Designing a minibinder against a blue copper domain protein

The target is a blue (type 1) copper domain-containing protein from Actinomycetota.

Target sequence: MKRLLSFSASVALLAACGGGGTSTPAETLPTGATVIKAVQSLRFDAKTYGPFAAGDIVIGYKNEDSVRHTLIIAKDNTKVPNFKLVIGQNGAVDSGTVTLDAGTYTLLCDVPGHSNMKATLTVE

Starting binder sequence: SEAELQAFYNAYNQIYERMSARIERERRQQGQPQQQQQSEEDEDRDNRRIERAIKRELRRRYPYYYRRIIG

All structures and binding effects here come from computation, not from measurement.

Step 1. What do Leu5Ile, Asn13Phe, Glu40Ile and Ile69Thr do to the starting binder?

Prediction: Together they are deleterious. Originally, binder Leu5 rests on target Gln40 and binder Ile69 on target Ser41 and Leu42, while Asn13 and Glu40 only graze the target. The variant cannot be placed reliably, so its contacts are unknown and no single substitution can be blamed.

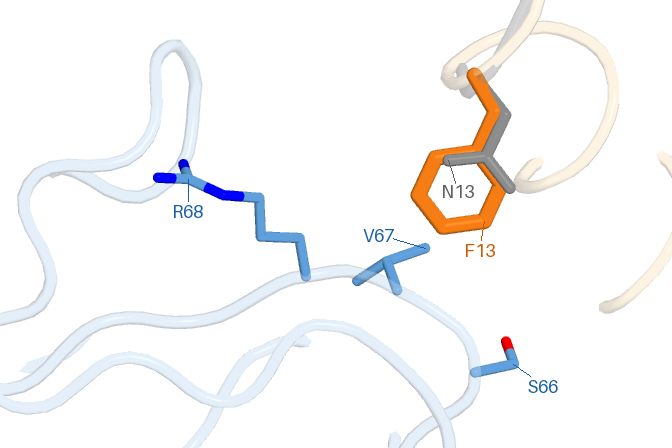
Asn13Phe overlaid on the earlier pose, with the old side chain gray, the new one orange and target Ser66, Val67 and Arg68 blue. Throughout, dashed lines are the polar contacts of just the one model drawn; the text follows the consensus of the predictions, so the two can differ.

Step 2. How does the starting binder respond to Tyr12Arg in helix 1 with Ile69Phe in helix 3?

Prediction: The pair is deleterious. Binder Tyr12 lies against target His114 and hydrogen bonds to it and to the Pro112 backbone. A flexible, charged arginine may replace that ring poorly, but the variant's position is uncertain and two residues change at once.

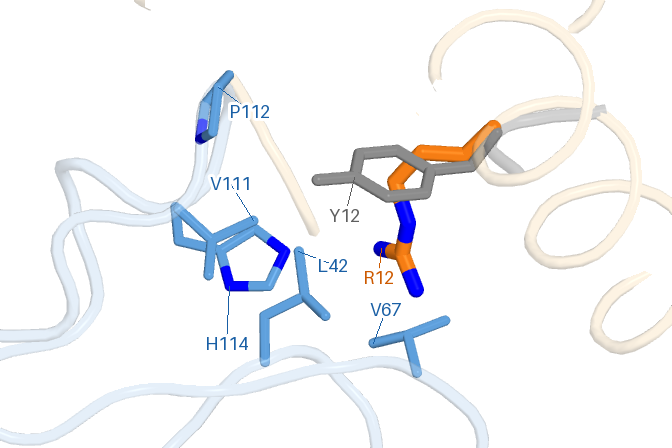
Tyr12Arg overlaid on the earlier pose, near target Val67, Pro112 and His114.

Step 3. What follows from Ile70Met alone, in helix 3?

Prediction: It is strongly beneficial and becomes the running best. Binder residue 70 keeps its backbone hydrogen bond to target Asn116 and now also meets Gly113. Binder Glu51 gains a hydrogen bond to the Gly113 backbone, and binder Tyr9 reaches target Asp65 and Ser66. Unbranched methionine plausibly fits the surface beside a glycine better than isoleucine does.

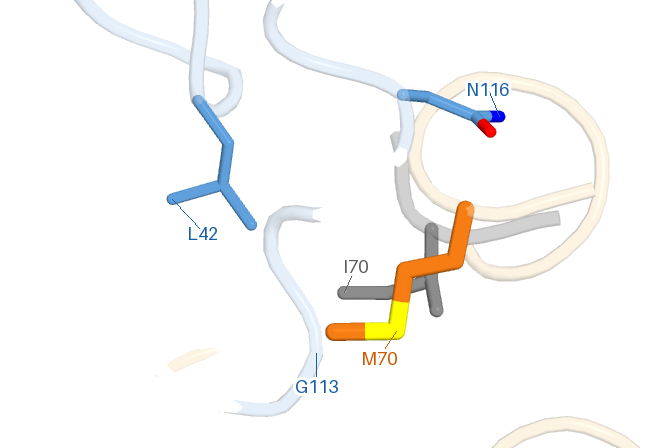
Ile70Met beside target Leu42, Gly113 and Asn116.

Step 4. With Met70 carried forward, what does Ile69Phe do?

Prediction: This substitution is deleterious. The ring preserves isoleucine's contacts with target Ser41 and Leu42, and the backbone bond to Arg43 survives. However, hydrogen bonds from binder Tyr9 to target Ser41 and from binder Tyr12 to target His114 disappear, suggesting that in this pose the extra bulk disturbs helix 1.

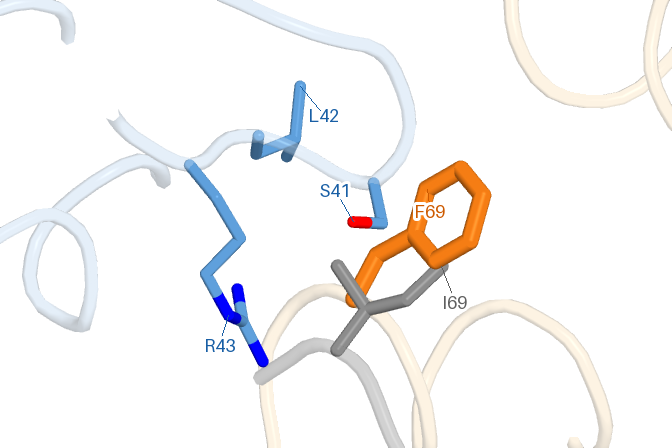
Ile69Phe beside target Ser41, Leu42 and Arg43.

Step 5. How do Gln30Arg, Gln34Pro, Gln38Lys and Ile69Leu fare together?

Prediction: They are deleterious. Only position 69 has lasting target contacts, and leucine retains Ser41 and Leu42 but loses the backbone bond to Arg43. Binder Tyr12 and Glu51 also lose their bonds to target His114 and Gly113, respectively. Leucine's shape may be responsible, though the other substitutions could act indirectly.

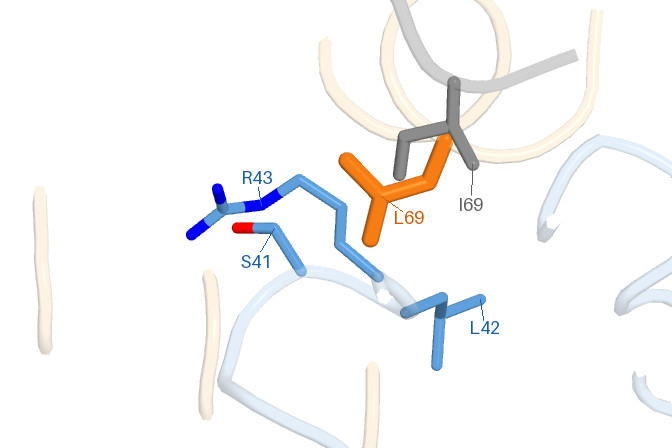
Ile69Leu beside target Ser41, Leu42 and Arg43.

Step 6. What is the effect of Ile69Thr by itself?

Prediction: The effect is deleterious. Threonine still touches target Ser41 and Leu42, but the backbone bond to Arg43 goes, as does binder Tyr12's bond to target His114. A smaller, polar side chain probably covers Leu42 less well, despite some added packing elsewhere.

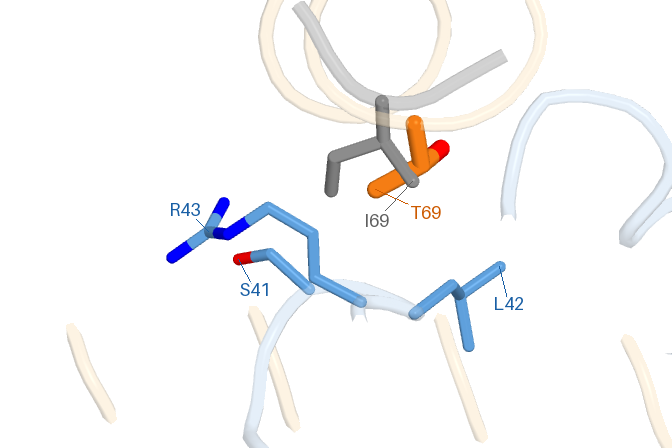
Ile69Thr beside target Ser41, Leu42 and Arg43.

Step 7. What happens when Arg28Ala, in helix 1, accompanies Ile69Phe?

Prediction: The combination is deleterious. Binder position 28 has no persistent target contact either way. Phe69 sits on target Ser41 and Leu42 without the Arg43 bond, and binder Met70 trades target Gly113 for Leu42, which may undo part of its earlier gain.

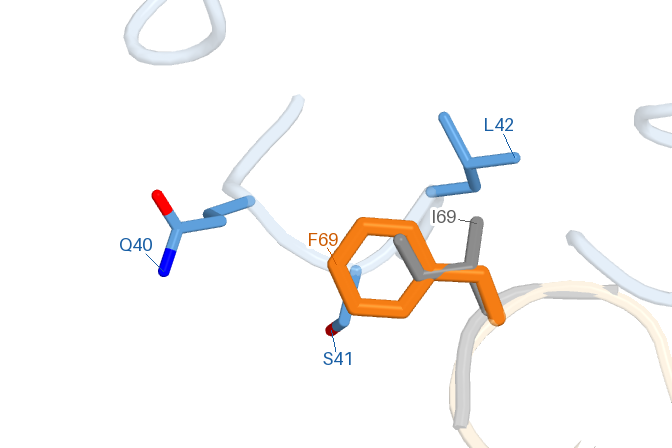
Ile69Phe near target Gln40, Ser41 and Leu42, with the old binder overlaid on the new pose.

Step 8. What comes of Glu2Gln, Tyr12Glu, Asn13Phe and Tyr16Phe, all in helix 1?

Prediction: The set is strongly deleterious. In the running best, binder Tyr12 engages target Pro112 and His114 and binder Tyr16 leans on Pro112, while Glu2 and Asn13 make only glancing contact. No dependable binding arrangement emerges for the variant. Losing Tyr12 is a plausible cause, as in step 2, but neither step isolates it.

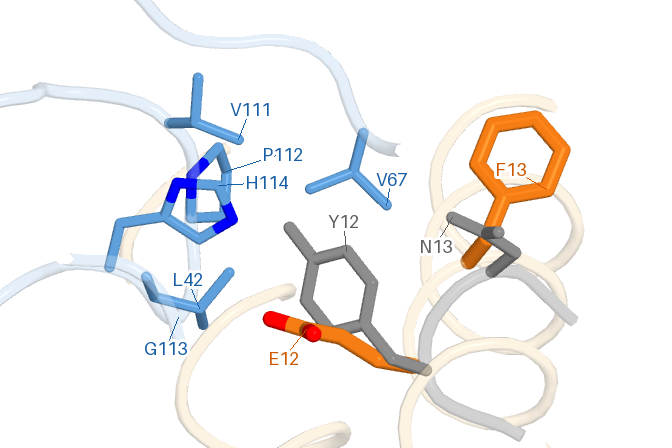
Tyr12Glu and Asn13Phe overlaid on the earlier pose, near target Val67, Pro112 and His114.

Step 9. What does Gln38Arg, in a binder loop, do?

Prediction: It is neutral and is not carried forward. Neither side chain holds a contact with the target, so the added charge apparently finds no partner.

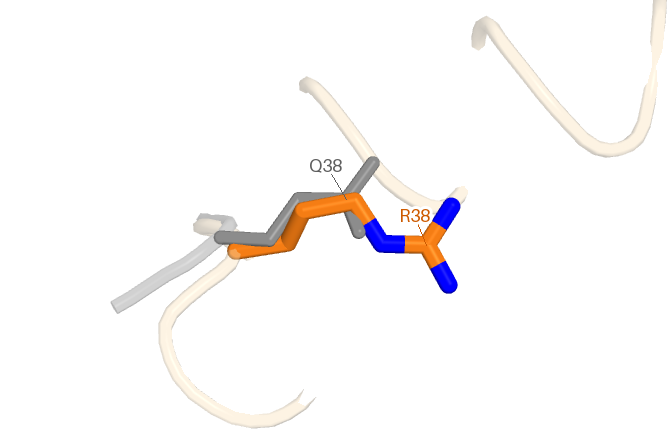
Gln38Arg, with no target residue near enough to draw.

Step 10. What happens when Glu17Asp, in helix 1, accompanies Ile69Phe?

Prediction: The pair is beneficial and becomes the running best. Where binder Glu17 had no lasting contact, Asp17 forms a salt bridge with target Arg68. The pose shifts, bringing binder Tyr16 against Arg68 and binder Tyr12 against target Val67. Phe69 keeps target Ser41 and Leu42 but loses the Arg43 bond, and binder Tyr9 and Glu51 shed some contacts.

Since Ile69Phe alone is predicted to be deleterious in step 4, Glu17Asp makes the difference here. Aspartate has the same charge on a shorter arm, so the gain probably comes from where that charge is held.

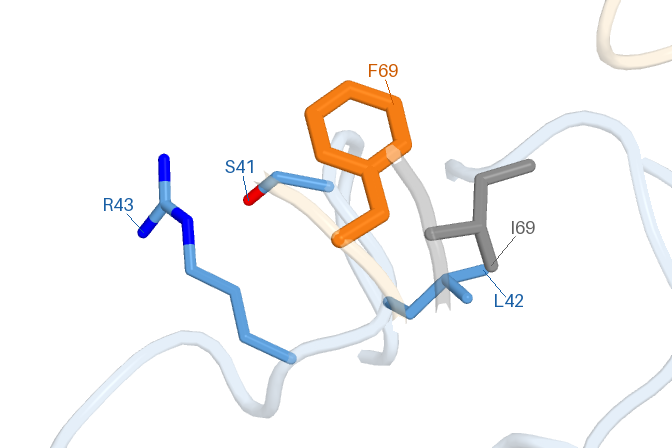
Ile69Phe beside target Ser41, Leu42 and Arg43.

Step 11. With Asp17 and Phe69 carried forward, how do Ala53Glu and the reversion Phe69Ile fare?

Prediction: They are strongly deleterious. Ile69 touches target Ser41 and Leu42 just as phenylalanine does, but the binder moves and its Tyr12 leaves target Val67. Position 53, in helix 2, stays off the interface. Phenylalanine may be preferable once Asp17 is present, or Glu53 may unsettle the binder; this step cannot separate the two.

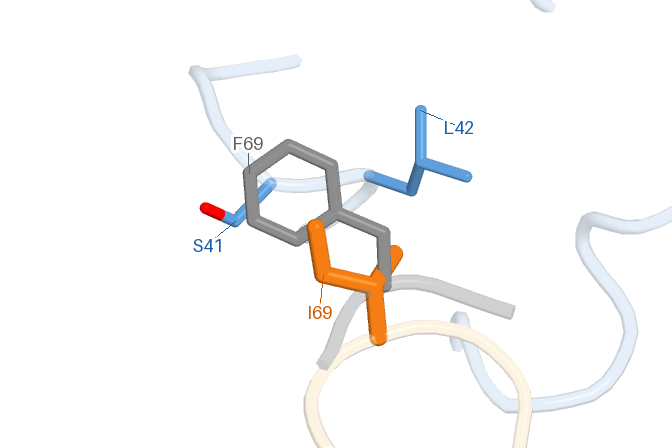
Phe69Ile beside target Ser41 and Leu42.

Step 12. What results from Asp17Glu with Glu51Ser, in helix 2?

Prediction: The result is strongly deleterious. The salt bridge to target Arg68 vanishes, the pose shifts, and binder Tyr12 loses its contact with target Val67 and its bond to His114. Ser51 stays on target Pro112 and swaps packing against Gly113 for a hydrogen bond to its backbone. This fits an important role for Asp17, although the serine may also cost something.

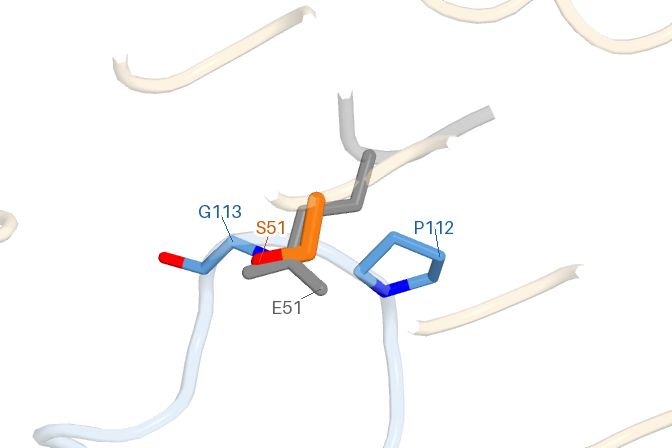
Glu51Ser beside target Pro112 and Gly113.

Step 13. How does the running best respond to Tyr16Phe, Ile23Tyr, Glu40Pro and Gly71Tyr?

Prediction: The group is strongly deleterious. Binder Phe16 retains target Arg68 and Pro112, and Tyr71 retains the backbone bond to target Asn116. Neither Tyr23 nor Pro40 engages the target, and binder Tyr12 slips off target Val67. These modest changes hardly explain so large an effect; a proline straining helix 2 is one possibility.

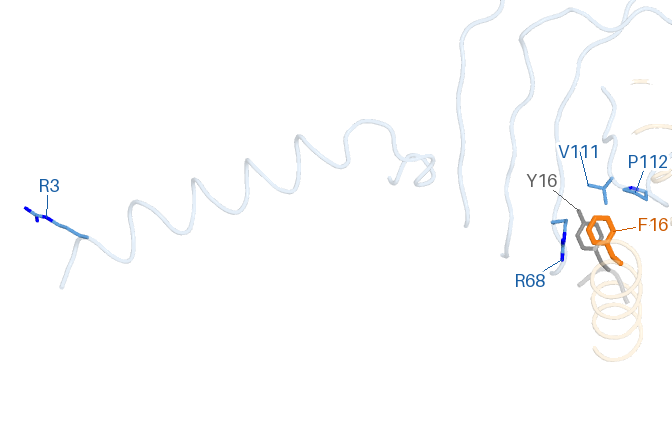
Tyr16Phe near target Arg3, Arg68, Val111 and Pro112.

Step 14. What do Leu5Phe and Glu51Thr do together?

Prediction: Their joint effect is strongly deleterious. Binder Phe5 adds target Ser41 to the existing Gln40 contact, while Thr51 only skims target Pro112 and Gly113, which glutamate lay against. In the shifted pose, binder Tyr9 loses its bond to Ser41 and Phe69 leaves target Leu42. Crowding at position 5 and shorter reach at position 51 could both contribute.

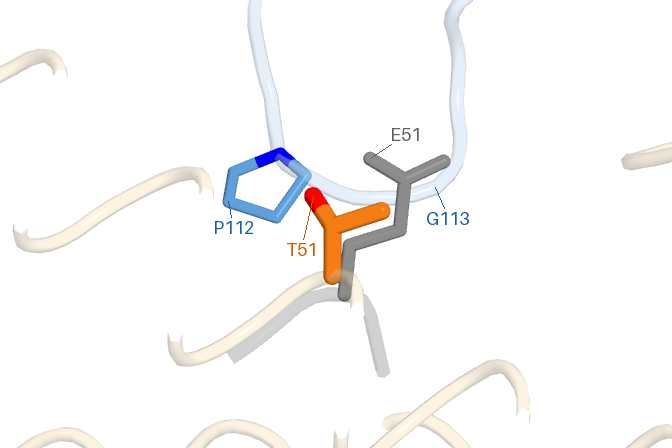
Glu51Thr beside target Pro112 and Gly113.

Step 15. What is the effect of Gln30Arg alone, in helix 1?

Prediction: The substitution is neutral, and the running best stands. Neither glutamine nor arginine engages the target consistently from this position.

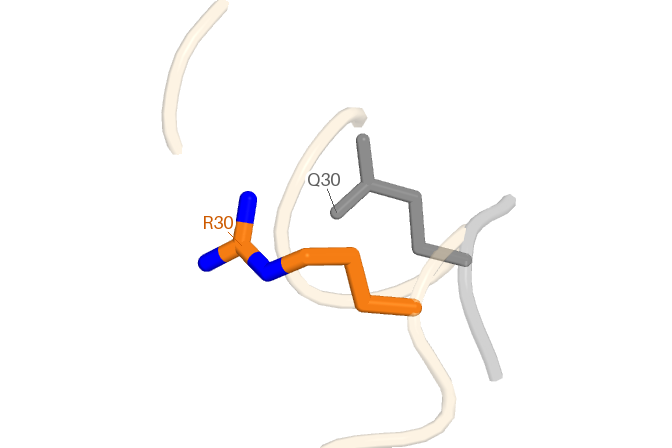
Gln30Arg, with no target residue near enough to draw.

Step 16. What follows from Glu24Trp with Met70Asn?

Prediction: This pair is strongly deleterious. Binder position 24 remains off the interface. Asn70 keeps the contact with target Gly113 and adds a hydrogen bond to its backbone, but the binder repositions and its Tyr12 loses target Val67 and His114. New hydrogen bonds, here and elsewhere, apparently fail to repay that loss, which either substitution might cause.

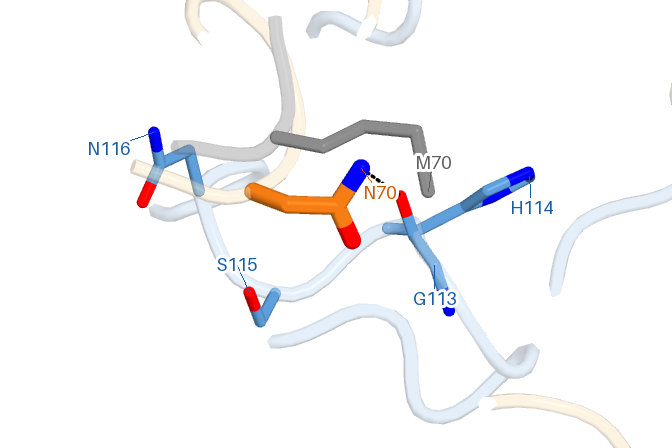
Met70Asn near target Gly113, His114 and Asn116, with the old binder overlaid on the new pose.

Step 17. How do Ser20Ala in helix 1 and Ile50Arg in helix 2 fare?

Prediction: They are deleterious. Position 20 has no regular target partner before or after. Binder Arg50 still meets target Pro112, but binder Tyr12 loses target Val67. A charged side chain may suit the nonpolar proline ring less than isoleucine does, though its effect is not isolated.

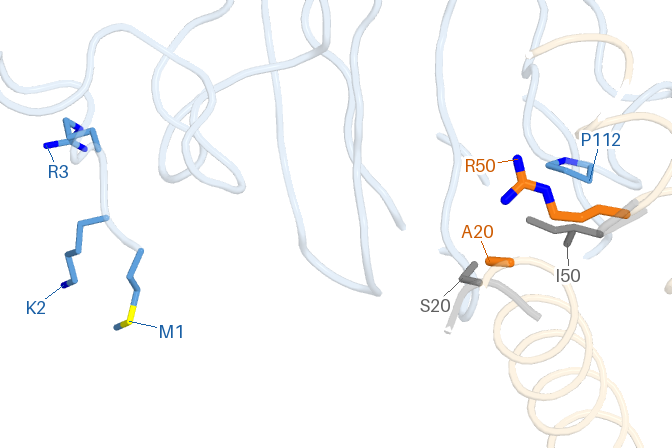
Ile50Arg and Ser20Ala with target Met1, Lys2, Arg3 and Pro112.

Step 18. What comes of Gln30Arg, Gln38Arg, Ile54Leu and Arg67Tyr?

Prediction: The set is beneficial, and all four enter the running best. In helix 2, Leu54 settles against target Pro112, which isoleucine only brushed, and binder Tyr9 regains target Asp65. The other three new side chains make no sustained target contact. Both arginines are predicted to be neutral singly in earlier steps, so leucine's fit is a reasonable explanation, but Tyr67 could help indirectly.

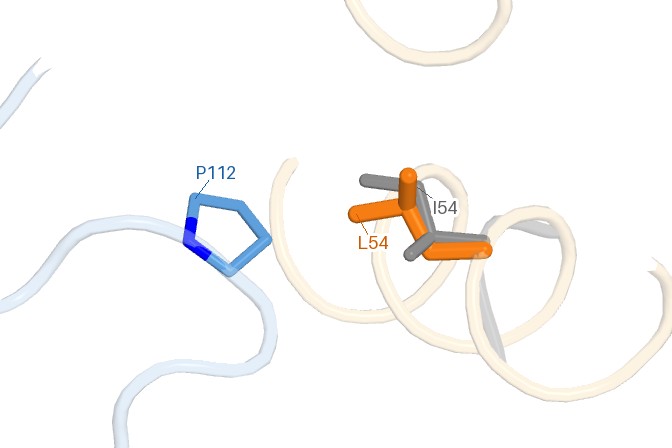
Ile54Leu beside target Pro112.

Step 19. What does Tyr9Asn, in helix 1, do by itself?

Prediction: It is strongly deleterious. Binder Tyr9 spans target Gln40, Asp65, Ser66 and Val67 and hydrogen bonds to Asp65 and the Ser41 backbone. With asparagine, the binder cannot be positioned with confidence. The short amide probably lacks the reach and surface to bridge these two target loops.

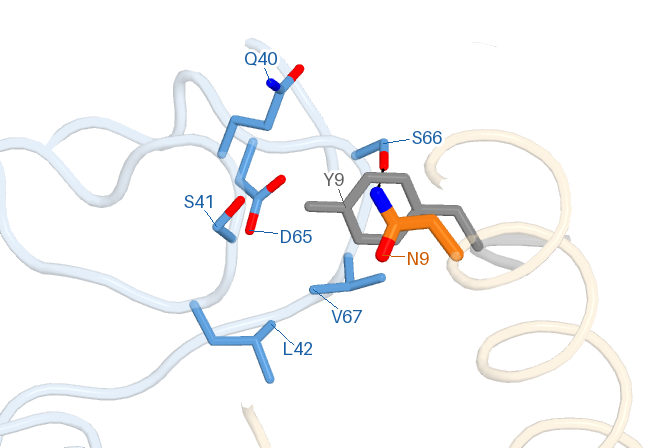
Tyr9Asn among target Gln40, Ser41, Asp65, Ser66 and Val67.

The overall best is the design from step 18, carrying Glu17Asp, Gln30Arg, Gln38Arg, Ile54Leu, Arg67Tyr, Ile69Phe and Ile70Met. Together these are predicted to be strongly beneficial relative to the start, and the interface is modelled with confidence.

Final binder sequence: SEAELQAFYNAYNQIYDRMSARIERERRQRGQPQQQQRSEEDEDRDNRRIERALKRELRRRYPYYYYRFMG

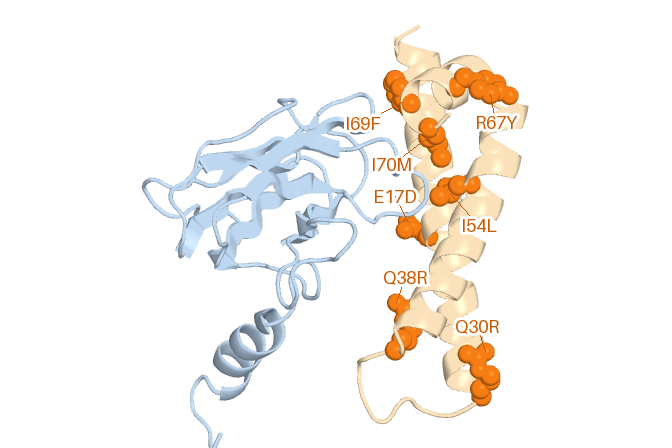
The final complex, with the target pale blue, the binder pale orange and side chains that differ from the start as orange spheres.

The predictions favor a binder that lays aromatic side chains from helix 1 across the target's loops. Binder Tyr9, the best supported, bridges target Gln40 and Ser41 to the stretch from Asp65 to Val67. Binder Tyr12 joins target Val67, Pro112 and His114, and binder Tyr16 covers Arg68 and Pro112. Beside them, a short acidic residue, Asp17, pairs with target Arg68.

From helix 2, the favored design surrounds target Pro112 with Asn47, nonpolar Ile50 and Leu54, and the long side chain of Glu51. In helix 3, it sets flexible Met70 against target Gly113 and a hydrophobic residue 69 against target Ser41 and Leu42, with phenylalanine favored only alongside Asp17. At the edges, binder Leu5 meets target Gln40, and the Gly71 backbone bonds to target Asn116.

The predictions argue against shrinking binder Tyr9 to asparagine or putting threonine at position 69. Less certainly, because the evidence comes from combined substitutions, they disfavor charged residues at positions 12 and 50, short polar ones at 51 and 70, and changes that pull Tyr12 away from target Val67 and His114.